Engineer: The target is an EthD domain-containing protein from Helotiales: MSCATVTILYPSGSDINFDMSYYLSSHMPMLLKSWKSYGLTNYTVSKPAEGPYVCICYLNFSSFEGFKKASEGPERKAIREDVQNYTNSKVVLVPAEVVGSV

The starting design is an 80-residue helical minibinder: SLAERLLAVVDTMIEQNSGISDEAAARLRSIVENFAEDYSEEQEEELIELIEEARELYEEEGLSDEELVDALRWRLFFAQ

The predicted pose of the binder on its target:
């Protein structure tokens, strides 16, 4: 079993809003609590300097199998439904196996 | 219900592919039942097409049972 990252990308746009305060204070703490048992160990939220995204979040899972279980878990509905409380961007998720790190 | 109709499609796939293990068949059914709760009746045709895409990949690319289960999981997970 290998570690995984899940990169969460929020596309920018002229009519796109993103409430970073809510994301950091409410959404991400709820997501961490919901998915900790599946091996979510930590996350990093970044505000891009420029380009096509308004926010990028990196999730770290102790295993890819953990994320597979999280993706099927009952917590996913509340996490998905909360998105409308901080953004109208159509989130993109990119799960990936870690193949190297320092 | 939507779950019942999607499960009928999965059961047809399992019947058409005798190489699918009983364990994988159970996982495929479980994934469909679980994710059916996320969608509306209006999405049935789209979801059937996604299940058929996973079946076609399995048959045409020679996927393992585990790869088939993964293909179905991600198609349904990302369909929202």
């Amino acid at each position: 079993m290998s570690c995984a990252t899940v990169t969460i990308l929020y596309p920018s746009g002229s009519d796109i809003n993103f409430d970073m305060s809510y994301y950091l204070s409410s959404h991400m703490p709820m997501l961490l609590k919901s998915w900790k048992s599946y091996g979510l160990t930590n996350y990093t939220v970044s505000k891009p300097a420029e380009g096509p995204y308004v926010c990028i979040c990196y999730l770290n899972f102790s295993s890819f199998e953990g994320f597979k279980k999280a993706s099927e878990g009952p917590e996913r509905k509340a996490i998905r439904e909360d998105v409308q409380n901080y953004t109208n961007s159509k989130v993109v998720l990119v799960p990936a196996e870690v193949v190297g790190s320092v | 219900s939507l779950a019942e109709r999607l499960l009928a499609v999965v059961d047809t796939m399992i019947e058409q592919n005798s190489g699918i293990s009983d364990e994988a068949a159970a996982r495929l059914r479980s994934i469909v039942e679980n994710f059916a709760e996320d969608y509306s009746e209006e999405q049935e045709e789209e979801l059937i097409e996604l299940i058929e895409e996973a079946r076609e990949l399995y048959e045409e690319e020679g996927l393992s049972d585990e790869e088939l289960v993964d293909a179905l999981r991600w198609r349904l997970f990302f369909a929202q």

How does it sit?

Analyst: Every structure and binding effect here comes from computation, not experiment. The binder engages mainly through helices 2 and 4. Its Trp74, Phe77 and Phe78 cover a hydrophobic patch including target Phe64, Phe67, Leu93 and Pro95. Salt bridges join binder Asp38 to target Arg76 and Arg80, binder Asp70 to target Lys68, and binder Arg27 and Arg73 to target Glu72.

Engineer: What's the binding outcome of swapping binder Ile31 to Asp and Arg73 to Trp?

Analyst: A predicted reduction. The variant cannot be placed reliably, but trading Arg73's salt bridge for a nearby acid probably suits target Glu72 poorly.

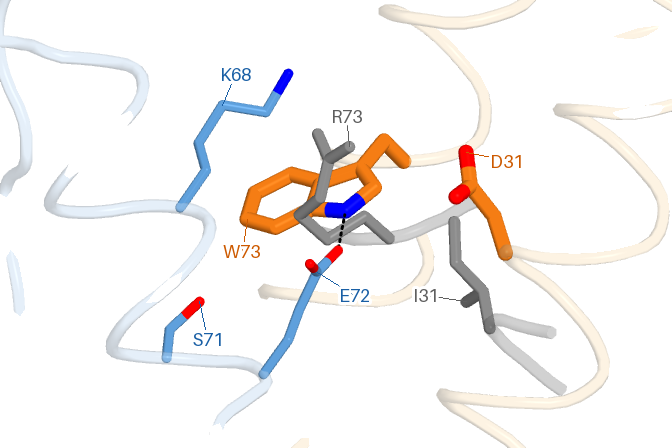
Arg73 to Trp and Ile31 to Asp near target Lys68, Ser71 and Glu72, with old side chains gray, new ones orange and target residues blue. Each close-up shows one of several predicted models, with close polar atoms joined by dashes; the text goes by what most predictions agree on, which may be fewer bonds.

Engineer: Would dropping a trial of Asp70 to Arg, Phe77 to Tyr and Phe78 to His mean missing a better binder?

Analyst: No, predicted binding falls sharply. No dependable binding mode emerges. Arginine may repel target Lys68, and more polar rings may fit the hydrophobic patch badly.

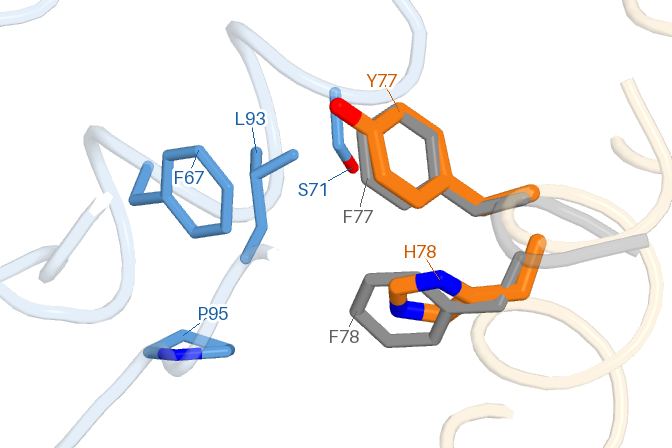
Phe77 to Tyr and Phe78 to His, overlaid on the earlier pose, with target Phe67, Leu93 and Pro95.

Engineer: Is Asp70 to Met with Trp74 to Thr favourable or unfavourable?

Analyst: Strongly favourable in the prediction, making this the running best. The binder shifts. On helix 4, Met70 gives up the salt bridge but covers target Phe64, Phe67 and Lys68, formerly Trp74's partners, plus target Pro95. Thr74 settles against target Leu93 and Pro95, and binder Tyr39 gains a hydrogen bond to target Arg80. The smaller threonine may make room for methionine, though neither swap is isolated.

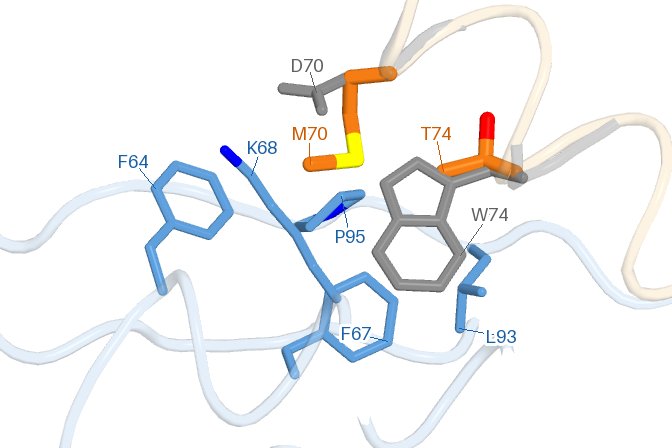
Trp74 to Thr and Asp70 to Met, the old binder overlaid on the new pose, with target Phe64, Phe67, Lys68, Leu93 and Pro95.

Engineer: Would you expect Asp38 to Glu, Leu76 to Phe and Phe78 to Leu to help?

Analyst: No, I expect them to hinder engagement greatly. Glu38 keeps both salt bridges and Phe76 stays peripheral, but Leu78 misses target Arg80 and Val83, and binder Tyr39 loses its hydrogen bond. Looser packing may be responsible.

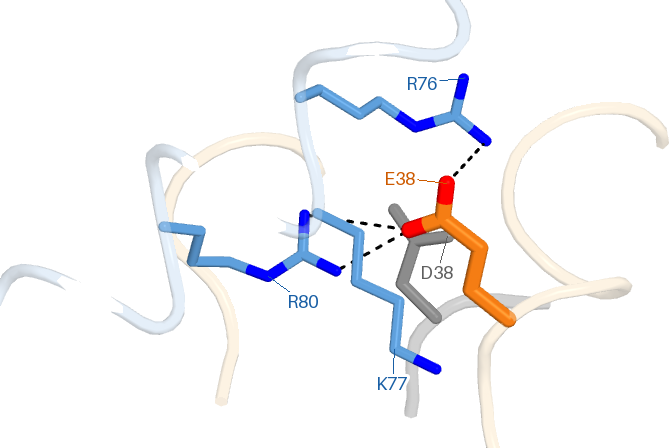
Asp38 to Glu beside target Arg76, Lys77 and Arg80.

Engineer: What comes of Met70 to Asp with Thr74 to Ile?

Analyst: Weaker predicted binding. Asp70 regains its salt bridge to target Lys68 but abandons target Phe64, Phe67 and Pro95, while Ile74 loses target Leu93. Hydrophobic coverage seems worth more here than the charge pair.

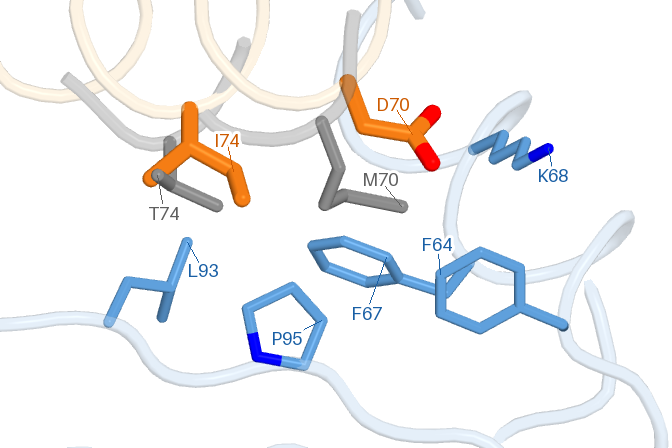
Met70 to Asp and Thr74 to Ile with target Phe64, Phe67, Lys68, Leu93 and Pro95.

Engineer: I'm tempted to drop Asp38 to Tyr with Arg73 to Tyr. Would I miss a better binder?

Analyst: No, modelled binding declines steeply. The variant's placement is uncertain, but neutral tyrosines cannot replace the salt bridges to target Arg76, Arg80 and Glu72, a likely cause.

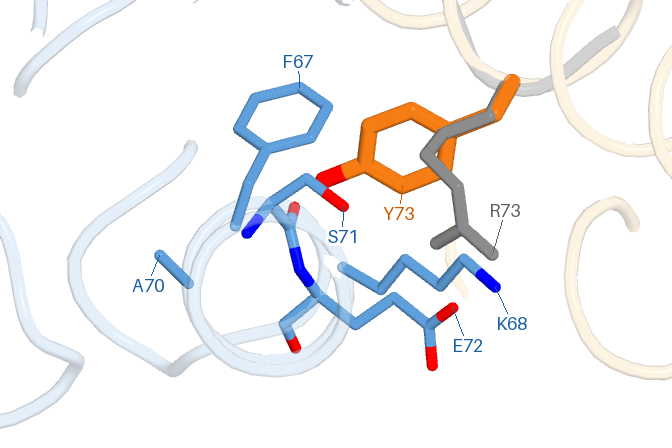
Arg73 to Tyr, overlaid on the earlier pose, near target Lys68, Ser71 and Glu72.

Engineer: State whether Phe35 to Tyr, Arg73 to Ile and Phe78 to Met are favourable together.

Analyst: Unfavourable, as computed. Tyr35 hydrogen-bonds to the backbone of target Ser71, but Ile73 only contacts target Lys68, forfeiting arginine's hydrogen bonds and salt bridge. Met78 loses target Val83. Those losses probably outweigh the gain.

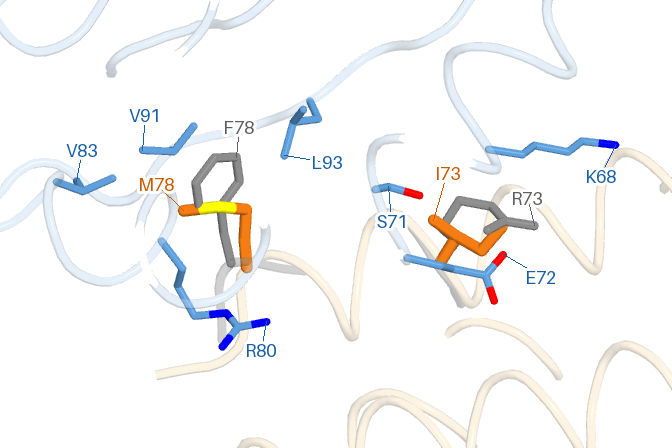
Phe78 to Met and Arg73 to Ile with target Lys68, Glu72, Val83, Val91 and Leu93.

Engineer: Should Asn34 to Val, Arg73 to Ser and Phe78 to Tyr help engagement?

Analyst: No, they are predicted to hinder it. Val34 adds packing against target Glu72 and Arg76, but Ser73 appears too short for arginine's polar network, and Tyr78 loses contact with target Arg80.

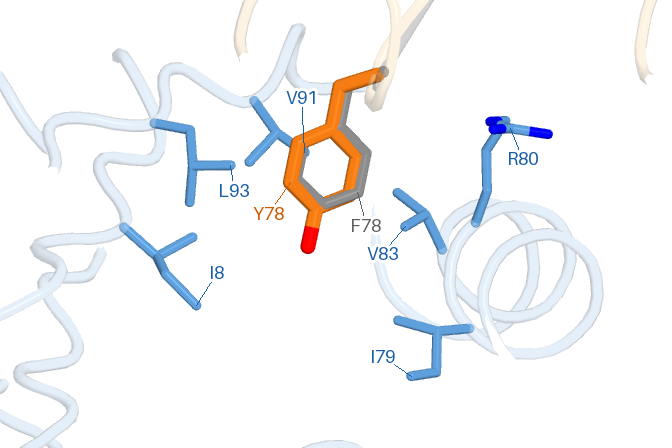
Phe78 to Tyr among target Arg80, Val83, Val91 and Leu93.

Engineer: What's the binding outcome of Tyr39 to Phe?

Analyst: A predicted improvement, and the new running best. This loop residue loses its hydrogen bond to target Arg80 but still rests against it. The contacts don't explain the gain; perhaps the bond never repaid the cost of stripping water from the hydroxyl.

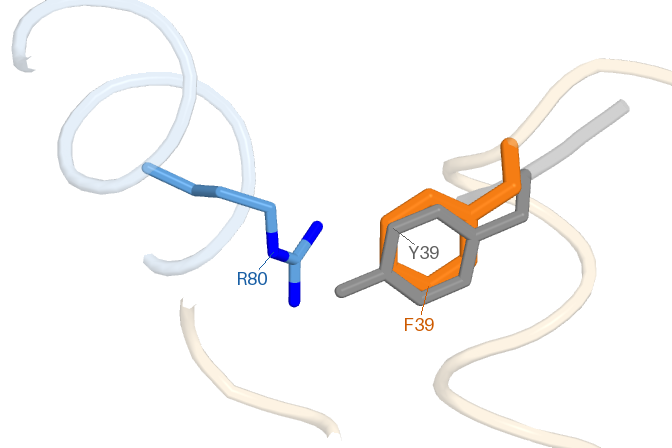
Tyr39 to Phe beside target Arg80.

Engineer: Would skipping Ile31 to Leu, Glu67 to Gln and Ala79 to Pro cost me a better binder?

Analyst: Yes, keep them; predicted binding improves, and this becomes the running best. On helix 2, Leu31 lies against target Glu72, which isoleucine only grazed. Gln67 makes no lasting contact and Pro79 remains marginal, though proline may stiffen the terminal loop. No single swap can take the credit.

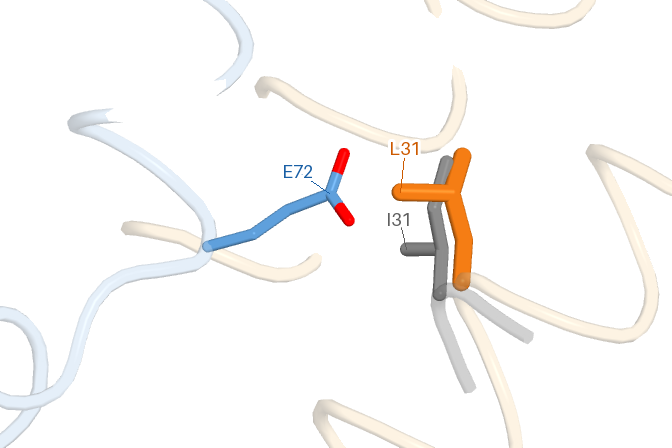
Ile31 to Leu beside target Glu72.

Engineer: Is Asp38 to Asn with Gln80 to Asn favourable?

Analyst: Strongly unfavourable in the model. Asn38 replaces the salt bridges to target Arg76 and Arg80 with presumably weaker hydrogen bonds. The shorter Asn80 also loses a hydrogen bond to the backbone of target Val91.

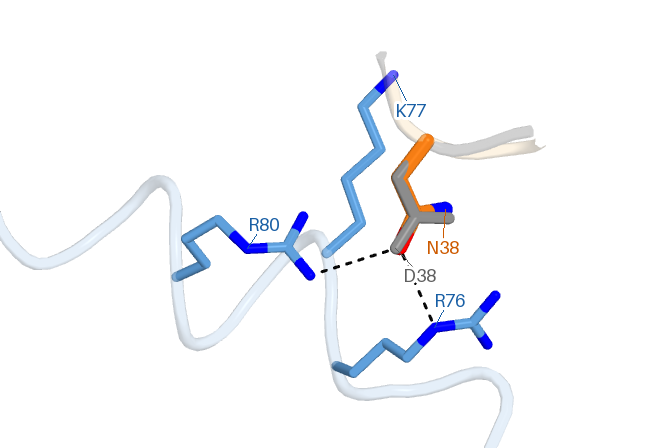
Asp38 to Asn with target Arg76, Lys77 and Arg80.

Engineer: Would you expect Asp38 to Trp with Arg73 to Glu to help?

Analyst: No, expected binding is far weaker. There is no trustworthy structure, but both swaps remove salt-bridging partners, and Glu73 would plausibly repel target Glu72.

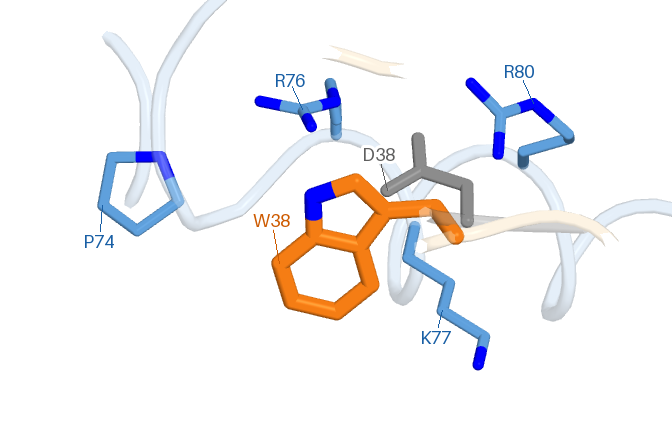
Asp38 to Trp, overlaid on the earlier pose, near target Arg76, Lys77 and Arg80.

Engineer: What results from Leu76 to Tyr, Phe77 to Trp and Pro79 to Glu?

Analyst: A large predicted reduction. Tyr76 and Glu79 hardly reach the target. Trp77 trades packing with target Leu93 for target Arg80, while binder Phe78 loses target Arg80 and Val83. The larger ring may crowd its neighbour, although losing proline could also matter.

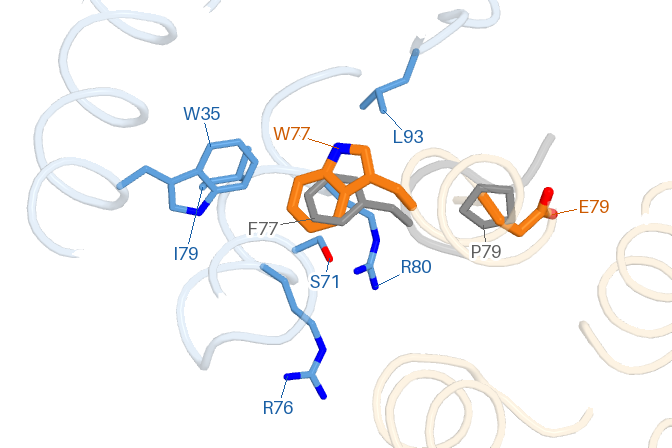
Phe77 to Trp and Pro79 to Glu with target Trp35, Ile79, Arg80 and Leu93.

Engineer: If I drop Leu50 to Ala with Phe77 to Met, do I miss a better binder?

Analyst: Yes, it is predicted to bind better and becomes the running best. Met77 keeps target Trp35, Ser71 and Leu93, releases target Arg76 and Ile79, and reaches target Phe67. A flexible chain may fit this patch better than a ring. Ala50, on helix 3, has no persistent target contact, but could contribute indirectly.

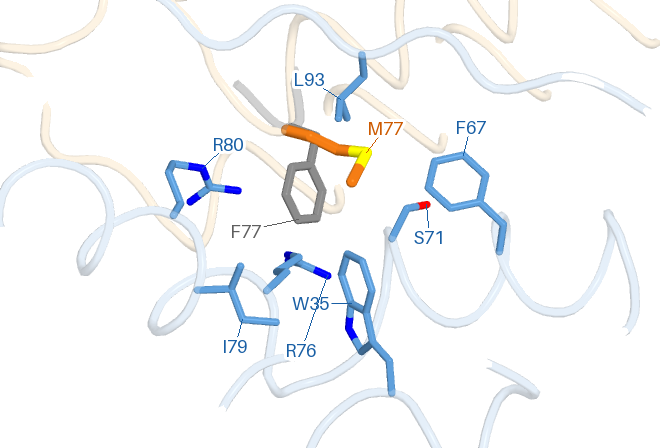
Phe77 to Met among target Trp35, Phe67, Ser71 and Leu93.

Engineer: Is Asp38 to Asn alone favourable or unfavourable?

Analyst: Unfavourable, by prediction. Asparagine still hydrogen-bonds to target Arg80, but both salt bridges vanish, as does binder Met77's backbone hydrogen bond to that arginine. Since size hardly changes, this points to the charge itself.

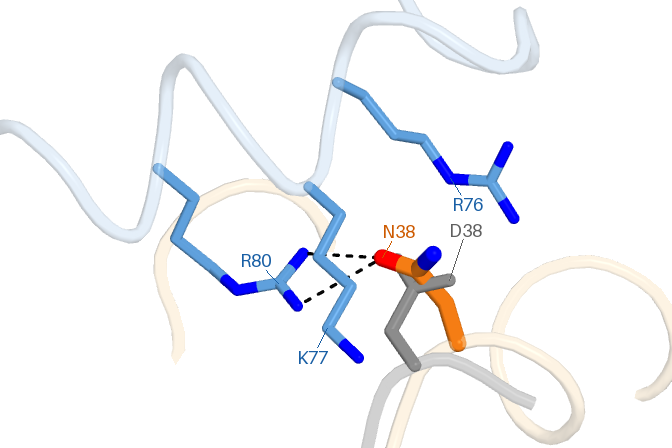
Asp38 to Asn beside target Arg76, Lys77 and Arg80.

Engineer: Should Phe39 to Glu with Thr74 to Leu help the binder engage?

Analyst: No, modelled binding weakens. Glu39 adds salt bridges to target Arg76 and Arg80, but binder Asn34 loses its hydrogen bonds to the former. Leu74 exchanges target Leu93 for target Phe67. The extra acid may disturb existing partners, or leucine may be too bulky.

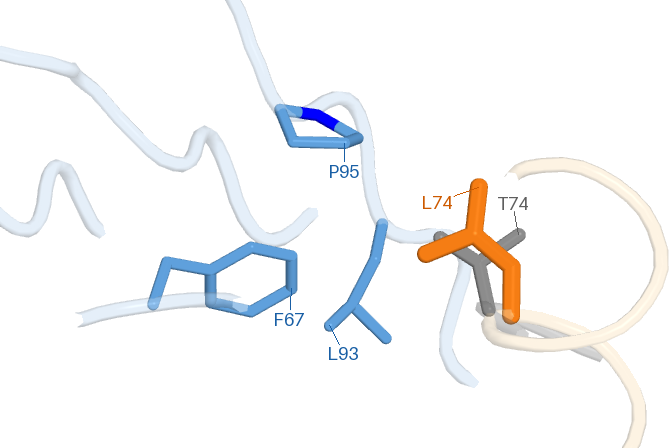
Thr74 to Leu with target Phe67, Leu93 and Pro95.

Engineer: Which design is best overall?

Analyst: The one carrying Ile31 to Leu, Tyr39 to Phe, Leu50 to Ala, Glu67 to Gln, Asp70 to Met, Trp74 to Thr, Phe77 to Met and Ala79 to Pro: SLAERLLAVVDTMIEQNSGISDEAAARLRSLVENFAEDFSEEQEEELIEAIEEARELYEEEGLSDEQLVMALRTRLMFPQ

Its interface is confidently modelled, and its predicted binding is far better than the starting design's.

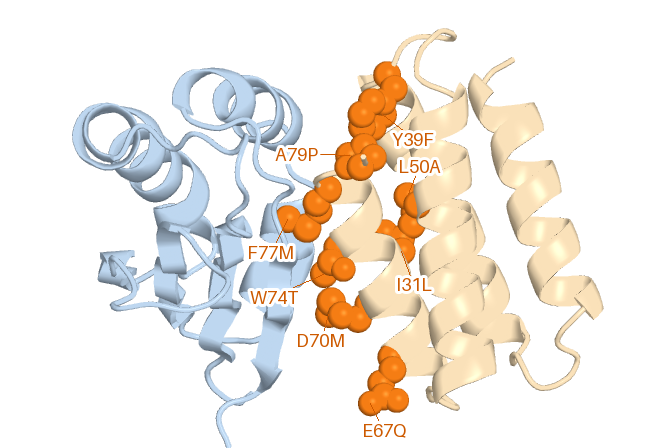
The final complex, with the target pale blue, the binder pale orange and side chains that differ from the start as orange spheres.

Engineer: What does this target want from a binder?

Analyst: The predictions favour a hydrophobic centre flanked by complementary charges. Flexible Met70 and Met77, small Thr74 and aromatic Phe78 on the binder cover the target patch running from Phe64 and Phe67 to Val91 and Leu93. Binder position 38 favours aspartate facing target Arg76 and Arg80, and position 73 favours arginine pairing with target Glu72 and Ser71. Binder Leu31, Asn34 and Phe39 support the rim.

The predictions argue against neutralising either charged anchor, placing a charge at binder position 70, enlarging 74 or 77, or replacing Phe78. Only the preferences for Asp38 and Phe39 rest on single swaps; the others are inferred from combinations.